The target is the MerR family transcriptional regulator from Faecousia, and the binder is a 72-residue minibinder.

Target sequence: MSERITLAQLAAISMLTERTLRSYLKRGLLAGEKTPGGWRFTAEQTAAFLALPQVCSASNARRNAVAEDFIQRRMDTTGQLCAVLDLPVAAAELCRTVAALAAEHGVTMAFSGDAALSRVTLRGPAQDVLAALQALSVYFPGKSCRISG
Starting binder sequence: GYLIFYFRIYDENGKPINFLPAYIIAKYDEDDDEDNKIIRKVLKFLLEVAENIKKELKKKGIKVKYEIIERR

The two are predicted to dock like this:
């Protein structure tokens, strides 16, 4: 049984504040479980939330800005990398790994996807971005997927 | 300036295999030793990933070639 995503992790991958997420919880647009240790979310609840049109609208500029702030030098890019990864893996399958990596490596992360495809954007210190990419490489073609001709 | 790195994979006939690429964007000043060091790490990473994919596909009887692409 997989561990569930915390509110802090969901904030990281959605690029929304915890305050905004709590508002969505109150309005019934975000589903989760309240536990003694805080809110917890399944991968399916997370993927469904991220796919909501109003959530996409609220976070779209922030998701796009992860790479753009780097390229346009709206931040200090010394020693940093920005990586964009498109994987033929359902968002519900990948989102827990992405949430854990964002917390573990201290990288800025944007995540989106649907039932067939996920996009992960990573930005941060070069060693941390490369380490996160190495962890995600288990999802790269050739390991456990079939290649269409 | 900046450099963009990715790889492409081709079958034996040179036909692209349907594969969504990873892009890595790095700050690049050719006179900056730290930038050059980071770029070498990026290239090493991409080579290792591409070789692993080629090796895994060979185990399945699928022969491929790859190309690492660097763009400004």
């Amino acid at each position: 049984m997989s561990e569930r995503i915390t509110l802090a992790q969901l904030a990281a991958i959605s690029m929304l504040t915890e305050r905004t997420l709590r508002s969505y919880l109150k309005r019934g647009l975000l589903a989760g479980e309240k536990t003694p240790g805080g809110w917890r979310f399944t991968a399916e609840q997370t993927a469904a939330f991220l796919a909501l049109p109003q959530v996409c609208s609220a976070s779209n500029a922030r998701r796009n800005a992860v790479a753009e702030d780097f390229i346009q030098r709206r931040m200090d890019t010394t020693g940093q990398l920005c990586a964009v990864l498109d994987l033929p893996v359902a968002a519900a399958e990948l989102c827990r790994t992405v949430a854990a990596l964002a917390a573990e490596h201290g990288v800025t992360m944007a995540f989106s996807g649907d039932a067939a495809l996920s996009r992960v954007t990573l930005r941060g210190p070069a060693q941390d971005v490369l380490a996160a990419l190495q962890a995600l490489s288990v999802y790269f073609p050739g390991k456990s997927c079939r290649i269409s001709g | 300036g900046y450099l963009i790195f990715y790889f492409r994979i081709y079958d034996e006939n040179g036909k692209p295999i349907n594969f969504l690429p990873a892009y890595i964007i790095a700050k690049y000043d050719e006179d900056d030793d730290e930038d050059n060091k980071i770029i070498r790490k990026v290239l090493k990473f991409l080579l290792e990933v591409a070789e692993n994919i080629k090796k895994e596909l060979k185990k399945k009887g699928i022969k491929v070639k790859y190309e690492i692409i660097e763009r400004r």

Every structure and every verdict below comes from a prediction model's reading of the interface, not from a laboratory measurement.

Predicted binding affinity following P21S turned out higher, and the mutant became the incumbent. Position 21 lies at the start of the binder's second strand. Pro21 had made only marginal contact with the target's Val84 and Asp86. Ser21 packed against Asp86 and formed a backbone-to-backbone hydrogen bond with it. Proline has no backbone N–H to donate, so the likely gain was a strand edge freer to pair with the target.

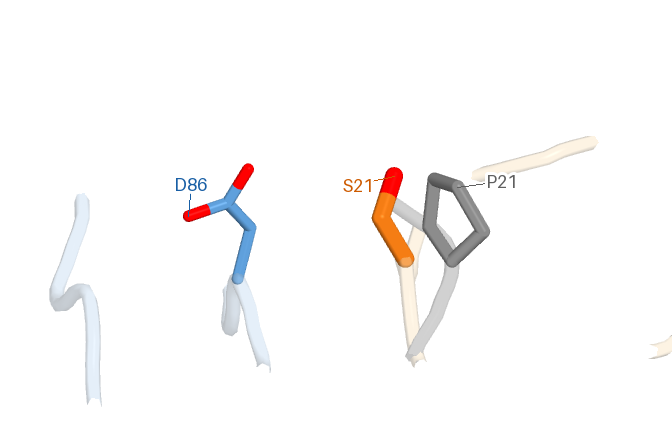
P21S beside target Asp86, with the old side chain in gray, the new one in orange and the target residue in blue. The close-ups each come from a single predicted structure, whose polar contacts are dashed; the text counts only contacts that most of the models share.

Introducing F19G and E56N into the incumbent gave a predicted improvement in binding, and this double mutant was carried forward. In the loop before strand 2, Phe19 had packed on the target's Pro141, whereas Gly19 only grazed Asp86, Leu87, Pro88 and Leu117. On the long helix, residue 56 rested on Gly142 both before and after. Elsewhere, Ser21 gained a side-chain hydrogen bond to Asp86, and Ile24 reached Ala83. That added polar contact may have helped, but the two mutations were not separated.

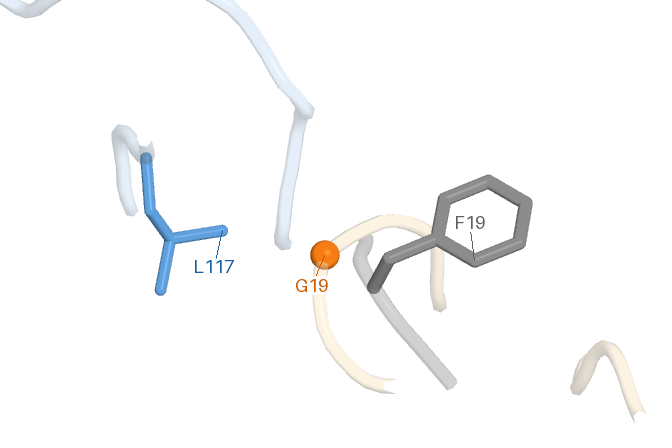
F19G near target Leu117, with the old binder laid onto the new pose.

D29H and K60Y together seemed to diminish predicted affinity by a large margin, so the incumbent stayed. Asp29, in the loop after strand 2, had only brushed the target's Thr78, and His29 had no steady contact. Lys60, near the end of the helix, had none to begin with, and Tyr60 came only marginally close to Gly142. Tyr2 gained contact with Phe70, but Ala26 lost Leu81 and Lys27 lost Thr78. These small changes do not explain so large a drop.

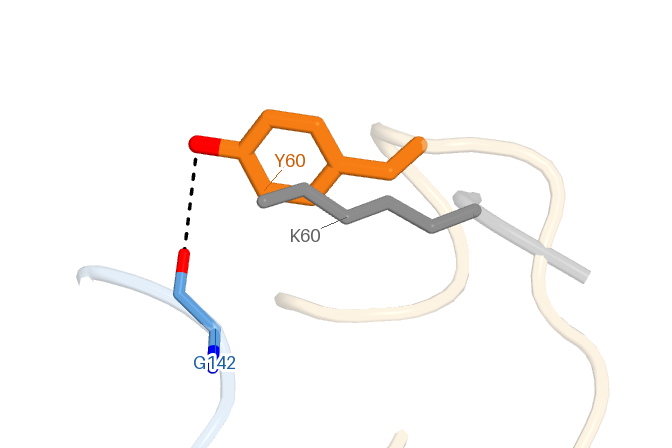
K60Y near target Gly142, with the old binder laid onto the new pose.

Predicted binding affinity following Y28F, V42A and F45M turned out far lower, and the mutant was set aside. Tyr28, on strand 2, lost its marginal contacts with the target's Thr78 and Gly79. On the helix, Val42 had packed on Leu81 and Leu130, but Ala42 scarcely met Leu130. Met45 kept Leu133 and Gln134 but gave up Leu130 and Ser137. The pose also shifted. A plausible reason is the loss of hydrophobic bulk at 42 and of the aromatic ring at 45, though the mutations came as a set.

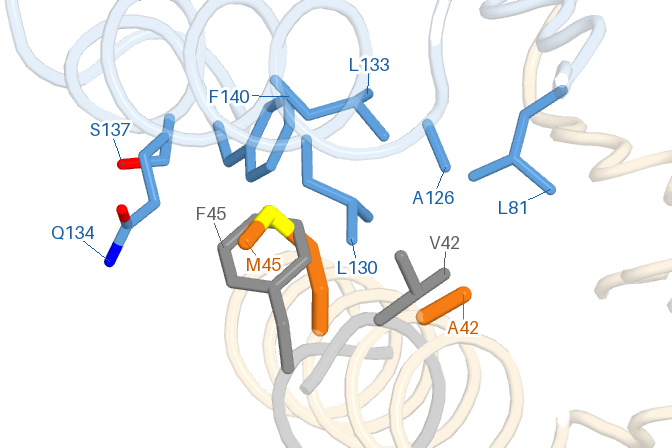
V42A and F45M among target residues including Leu81, Leu130, Leu133 and Gln134.

Introducing S21P and N52D into the incumbent gave a predicted decline in binding, and the change was not kept. Pro21 lost both of Ser21's hydrogen bonds to the target's Asp86, one through the backbone and one through the side chain, and packed on Phe140 instead. On the helix, Asp52 formed a salt bridge with Lys143, which Asn52 had only approached. The lost hydrogen bonds probably mattered more than the new charge pair, an inference that agrees with the earlier P21S result.

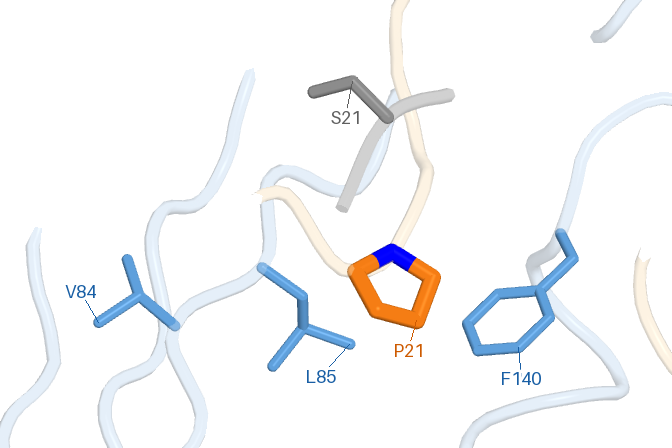
S21P near target Val84, Leu85 and Phe140, with the old binder laid onto the new pose.

D29S and F45T seemed to diminish predicted affinity, and the incumbent was retained. Ser29 lost the slight contact that Asp29 had made with the target's Thr78. Phe45 had packed on Leu130, Leu133, Gln134 and Ser137, while Thr45 kept only Leu130 and Gln134. The pose shifted as well, and Ala26 came away from Leu81. Threonine is smaller and more polar than phenylalanine, so it probably filled this largely hydrophobic site less well, although D29S may have contributed.

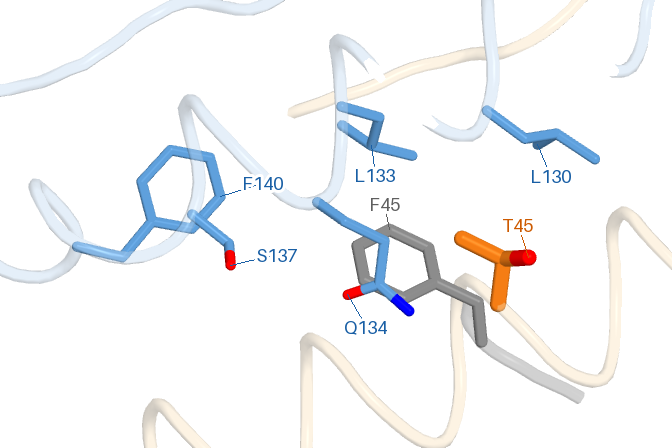
F45T among target Leu130, Leu133, Gln134, Ser137 and Phe140.

Predicted binding affinity following Y23L, K27E and F45Y turned out about unchanged, so the incumbent stood. On strand 2, Leu23 preserved the backbone hydrogen bond with the target's Val84. Glu27 kept its backbone pairing with Gly79 and Gln80 and added a salt bridge to Arg73, while Tyr2 lost its own contacts with that arginine. Tyr45 still covered Leu130, Leu133 and Gln134. The gain at Arg73 may simply have been offset by the loss from Tyr2.

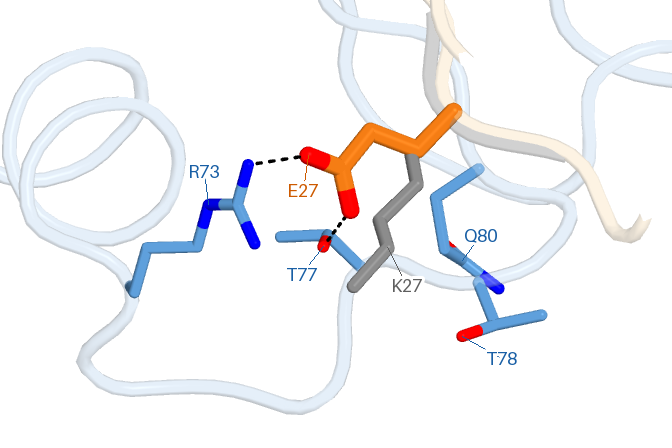
K27E near target Arg73, Thr77, Thr78 and Gln80.

Introducing V49T, N56D and L57I into the incumbent gave essentially no predicted shift in binding, and the mutant was not adopted. All three positions lie on the helix. Thr49 still packed on the target's Phe140, as Val49 had, and Asp56 still packed on Gly142, as Asn56 had. Residue 57 had no steady contact in either form. With the recorded contacts preserved, a level result is unsurprising.

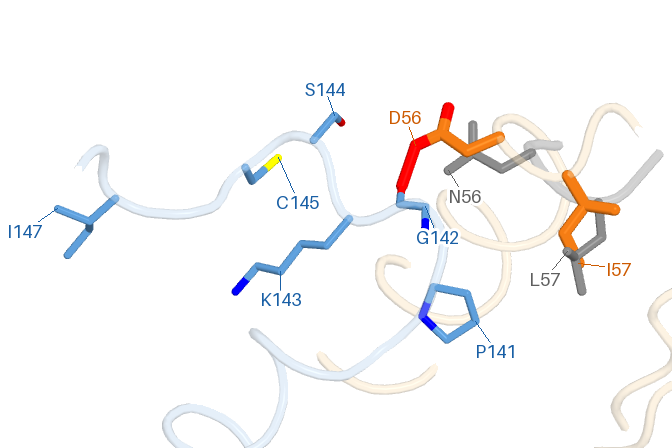
N56D and L57I near target residues including Gly142, Lys143 and Ile147.

D29H, this time alone, seemed to diminish predicted affinity, and the incumbent was kept. Asp29's slight contact with the target's Thr78 disappeared. Tyr2 gained packing on Phe70 and Thr77, but Leu20 lost Pro88, Ala26 lost Leu81 and Lys27 lost Thr77. Because nothing else was mutated, the predicted penalty belongs to this substitution. The modest contact changes do not make its cause clear.

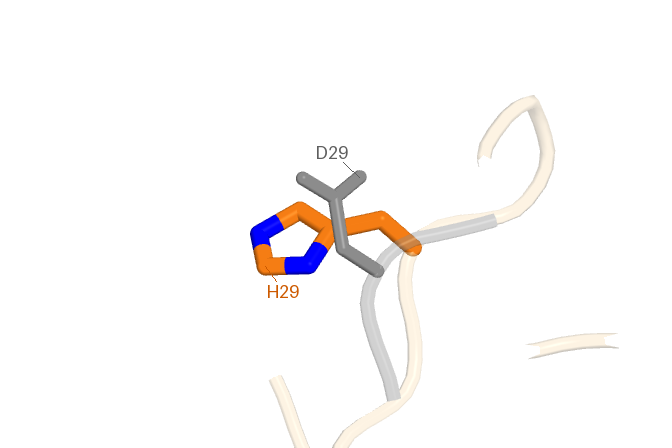
D29H in its loop, with no target residue close enough to be drawn.

Predicted binding affinity following G19F, A22L and I25H turned out higher, and the triple mutant became the new incumbent. Phe19 packed once more on the target's Pro141. On strand 2, Ala22 had hardly met Val84 and Leu85, whereas Leu22 packed on Leu85 and Leu133. His25 kept the backbone hydrogen bond with Cys82 and packed on Phe70, Ile71 and Cys82. The pose shifted too, and Tyr2 gained a hydrogen bond to Thr77. The larger hydrophobic side chain at 22 probably suited its leucine neighbors, but no single mutation can claim the gain.

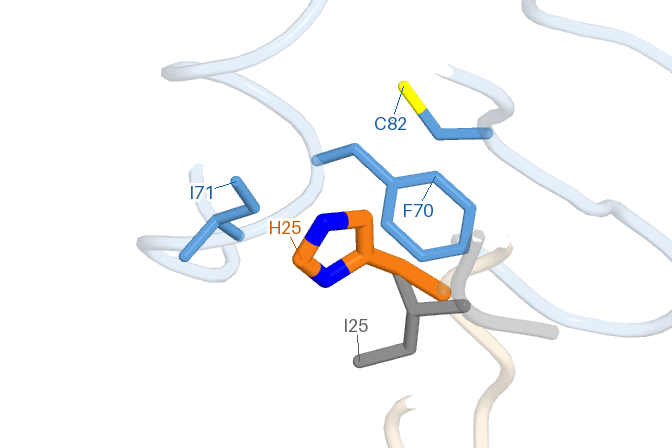
I25H beside target Phe70, Ile71 and Cys82.

Introducing F45Y and E48L into the incumbent gave almost no predicted shift in binding, and the incumbent was unchanged. Tyr45 still packed on the target's Leu130 and Leu133 but gave up Gln134. One helical turn along, Glu48 had only skimmed Ile147, Ser148 and Gly149, and Leu48 had no steady contact. Ile24 also lost Leu133. Tyrosine retains an aromatic ring, which may be why the site at 45 tolerated it.

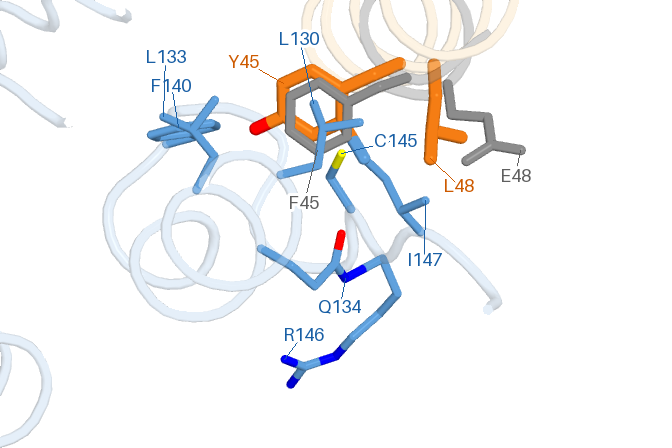
F45Y and E48L near target residues including Leu130, Leu133, Gln134 and Ile147.

L22E and H25F together seemed to diminish predicted affinity severely, and the mutant was dropped. Leu22 had packed on the target's Leu85 and Leu133, while Glu22 packed on Leu85 and Phe140. Phe25 kept every contact His25 had made, including the backbone hydrogen bond with Cys82. A charged side chain among hydrophobic residues is the likelier culprit, but H25F was not tested separately.

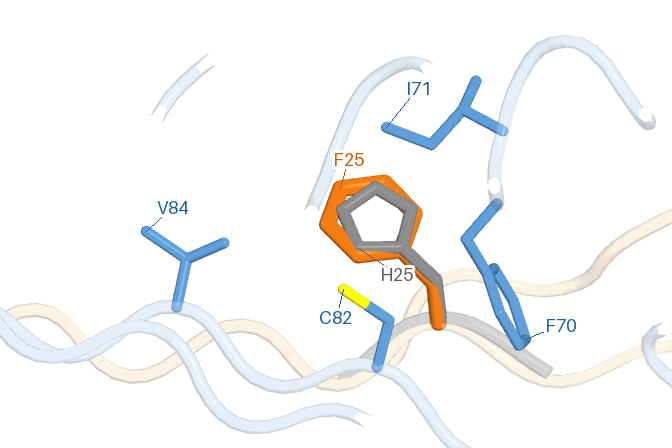
H25F beside target Phe70, Ile71, Cys82 and Val84.

Predicted binding affinity following Y2M, L20Y and N56E turned out lower, leaving the incumbent in place. Tyr2, on strand 1, had packed on the target's Phe70, Arg73 and Thr77 and hydrogen-bonded to Thr77; Met2 kept only Phe70. In the loop, Tyr20 lost Pro141 but held Leu87 and Phe140. Glu56 lost Asn56's packing on Gly142 and its hydrogen bond to the backbone of Lys143. Methionine cannot replace tyrosine's hydroxyl, which may account for part of the decline.

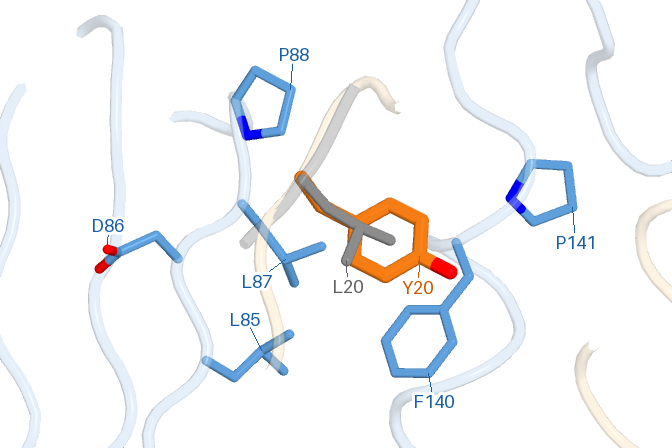
L20Y near target residues including Leu87, Phe140 and Pro141.

Introducing Y23F, F45Y and E48P into the incumbent gave a large predicted decline in binding, and the mutant was rejected. Phe23 lost the backbone hydrogen bond with the target's Val84 and packed on Ile71. Tyr45 kept only Leu130, and Pro48 had no steady contact. The pose shifted, and Tyr2 lost Phe70 and Thr77. Proline tends to disrupt helices, so E48P may have disturbed the binder itself, but the shares of the three mutations remain unknown.

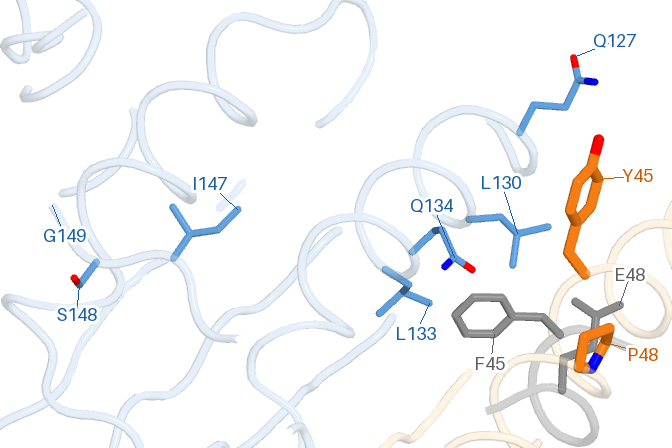
F45Y and E48P near target residues including Leu130, Leu133, Gln134 and Ile147.

Y23A, A26I and I53W seemed to diminish predicted affinity greatly, and the incumbent remained. Ala23 kept the backbone hydrogen bond with the target's Val84. Ile26 packed on Leu81, and on the helix Trp53 gained packing on Pro141, Gly142 and Cys145 plus a hydrogen bond to the backbone of Pro141. Only Ile24's contact with Leu133 was lost. The contacts therefore do not explain the fall; more of them did not mean a better prediction.

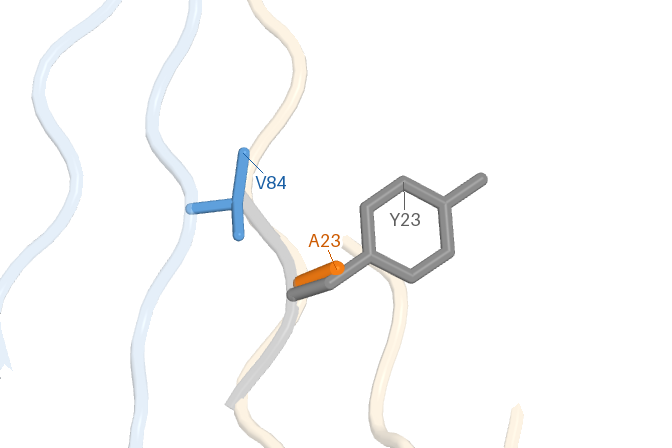
Y23A beside target Val84.

Predicted binding affinity following Y2N and L20Y turned out lower, and the mutant was not retained. Asn2 gave up Tyr2's packing on the target's Phe70, Arg73 and Thr77, along with the hydrogen bond to Thr77, for a single hydrogen bond to the backbone of Ile71. Tyr20 kept Pro141 but lost Leu87 and Phe140. Asparagine is smaller and lacks an aromatic ring, a likely reason for the thinner contact at position 2.

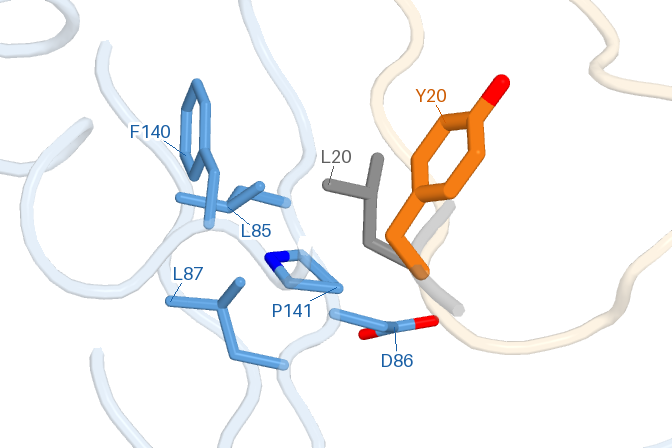
L20Y near target residues including Leu87, Phe140 and Pro141.

The best design was therefore the mutant that introduced G19F, A22L and I25H. It differs from the starting binder by P21S, A22L, I25H and E56N, and is predicted to bind far better.

Final binder sequence: GYLIFYFRIYDENGKPINFLSLYIHAKYDEDDDEDNKIIRKVLKFLLEVAENIKKNLKKKGIKVKYEIIERR

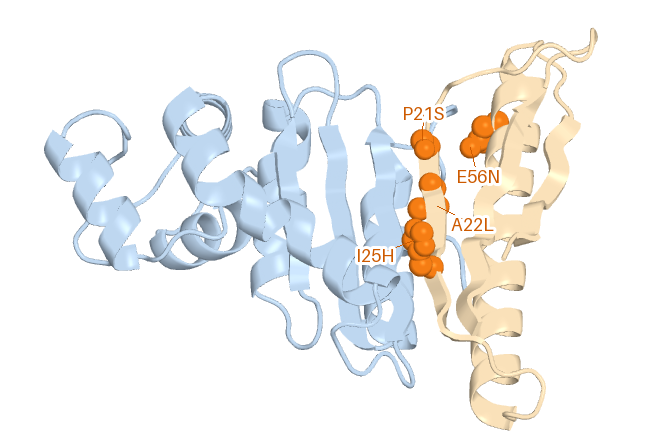
The whole final complex, with the target in pale blue, the binder in pale orange and the side chains that differ from the start as orange spheres.

The predictions favor a binder whose second strand pairs with the target's Cys82, Val84 and Asp86 while its helix covers Leu81, Leu130 and Leu133. Position 21 wants serine rather than proline, the former supported by a test on its own. Position 22 appears to want a hydrophobic side chain such as leucine, not a charged one. Histidine at 25 belongs to the best design, but its own contribution is unresolved.

At 45, a large aromatic looks safest: tyrosine was tolerated in two combinations, while methionine and threonine appeared only in poorer ones. Tyrosine at 2 and leucine at 20 are worth keeping, though their replacements were always tested together. Asp29 also merits keeping, since histidine alone was unfavorable there, for reasons the contacts leave open. At 56, asparagine served well and aspartate was tolerated. Phe19 and Gly19 both appeared in improved designs, so that position remains undecided.

The main things to avoid are proline at the strand's pairing edge, charge facing the leucines, and small replacements at 45. Proline within the helix is a reasonable further caution, and added contacts alone are no guarantee of a better prediction.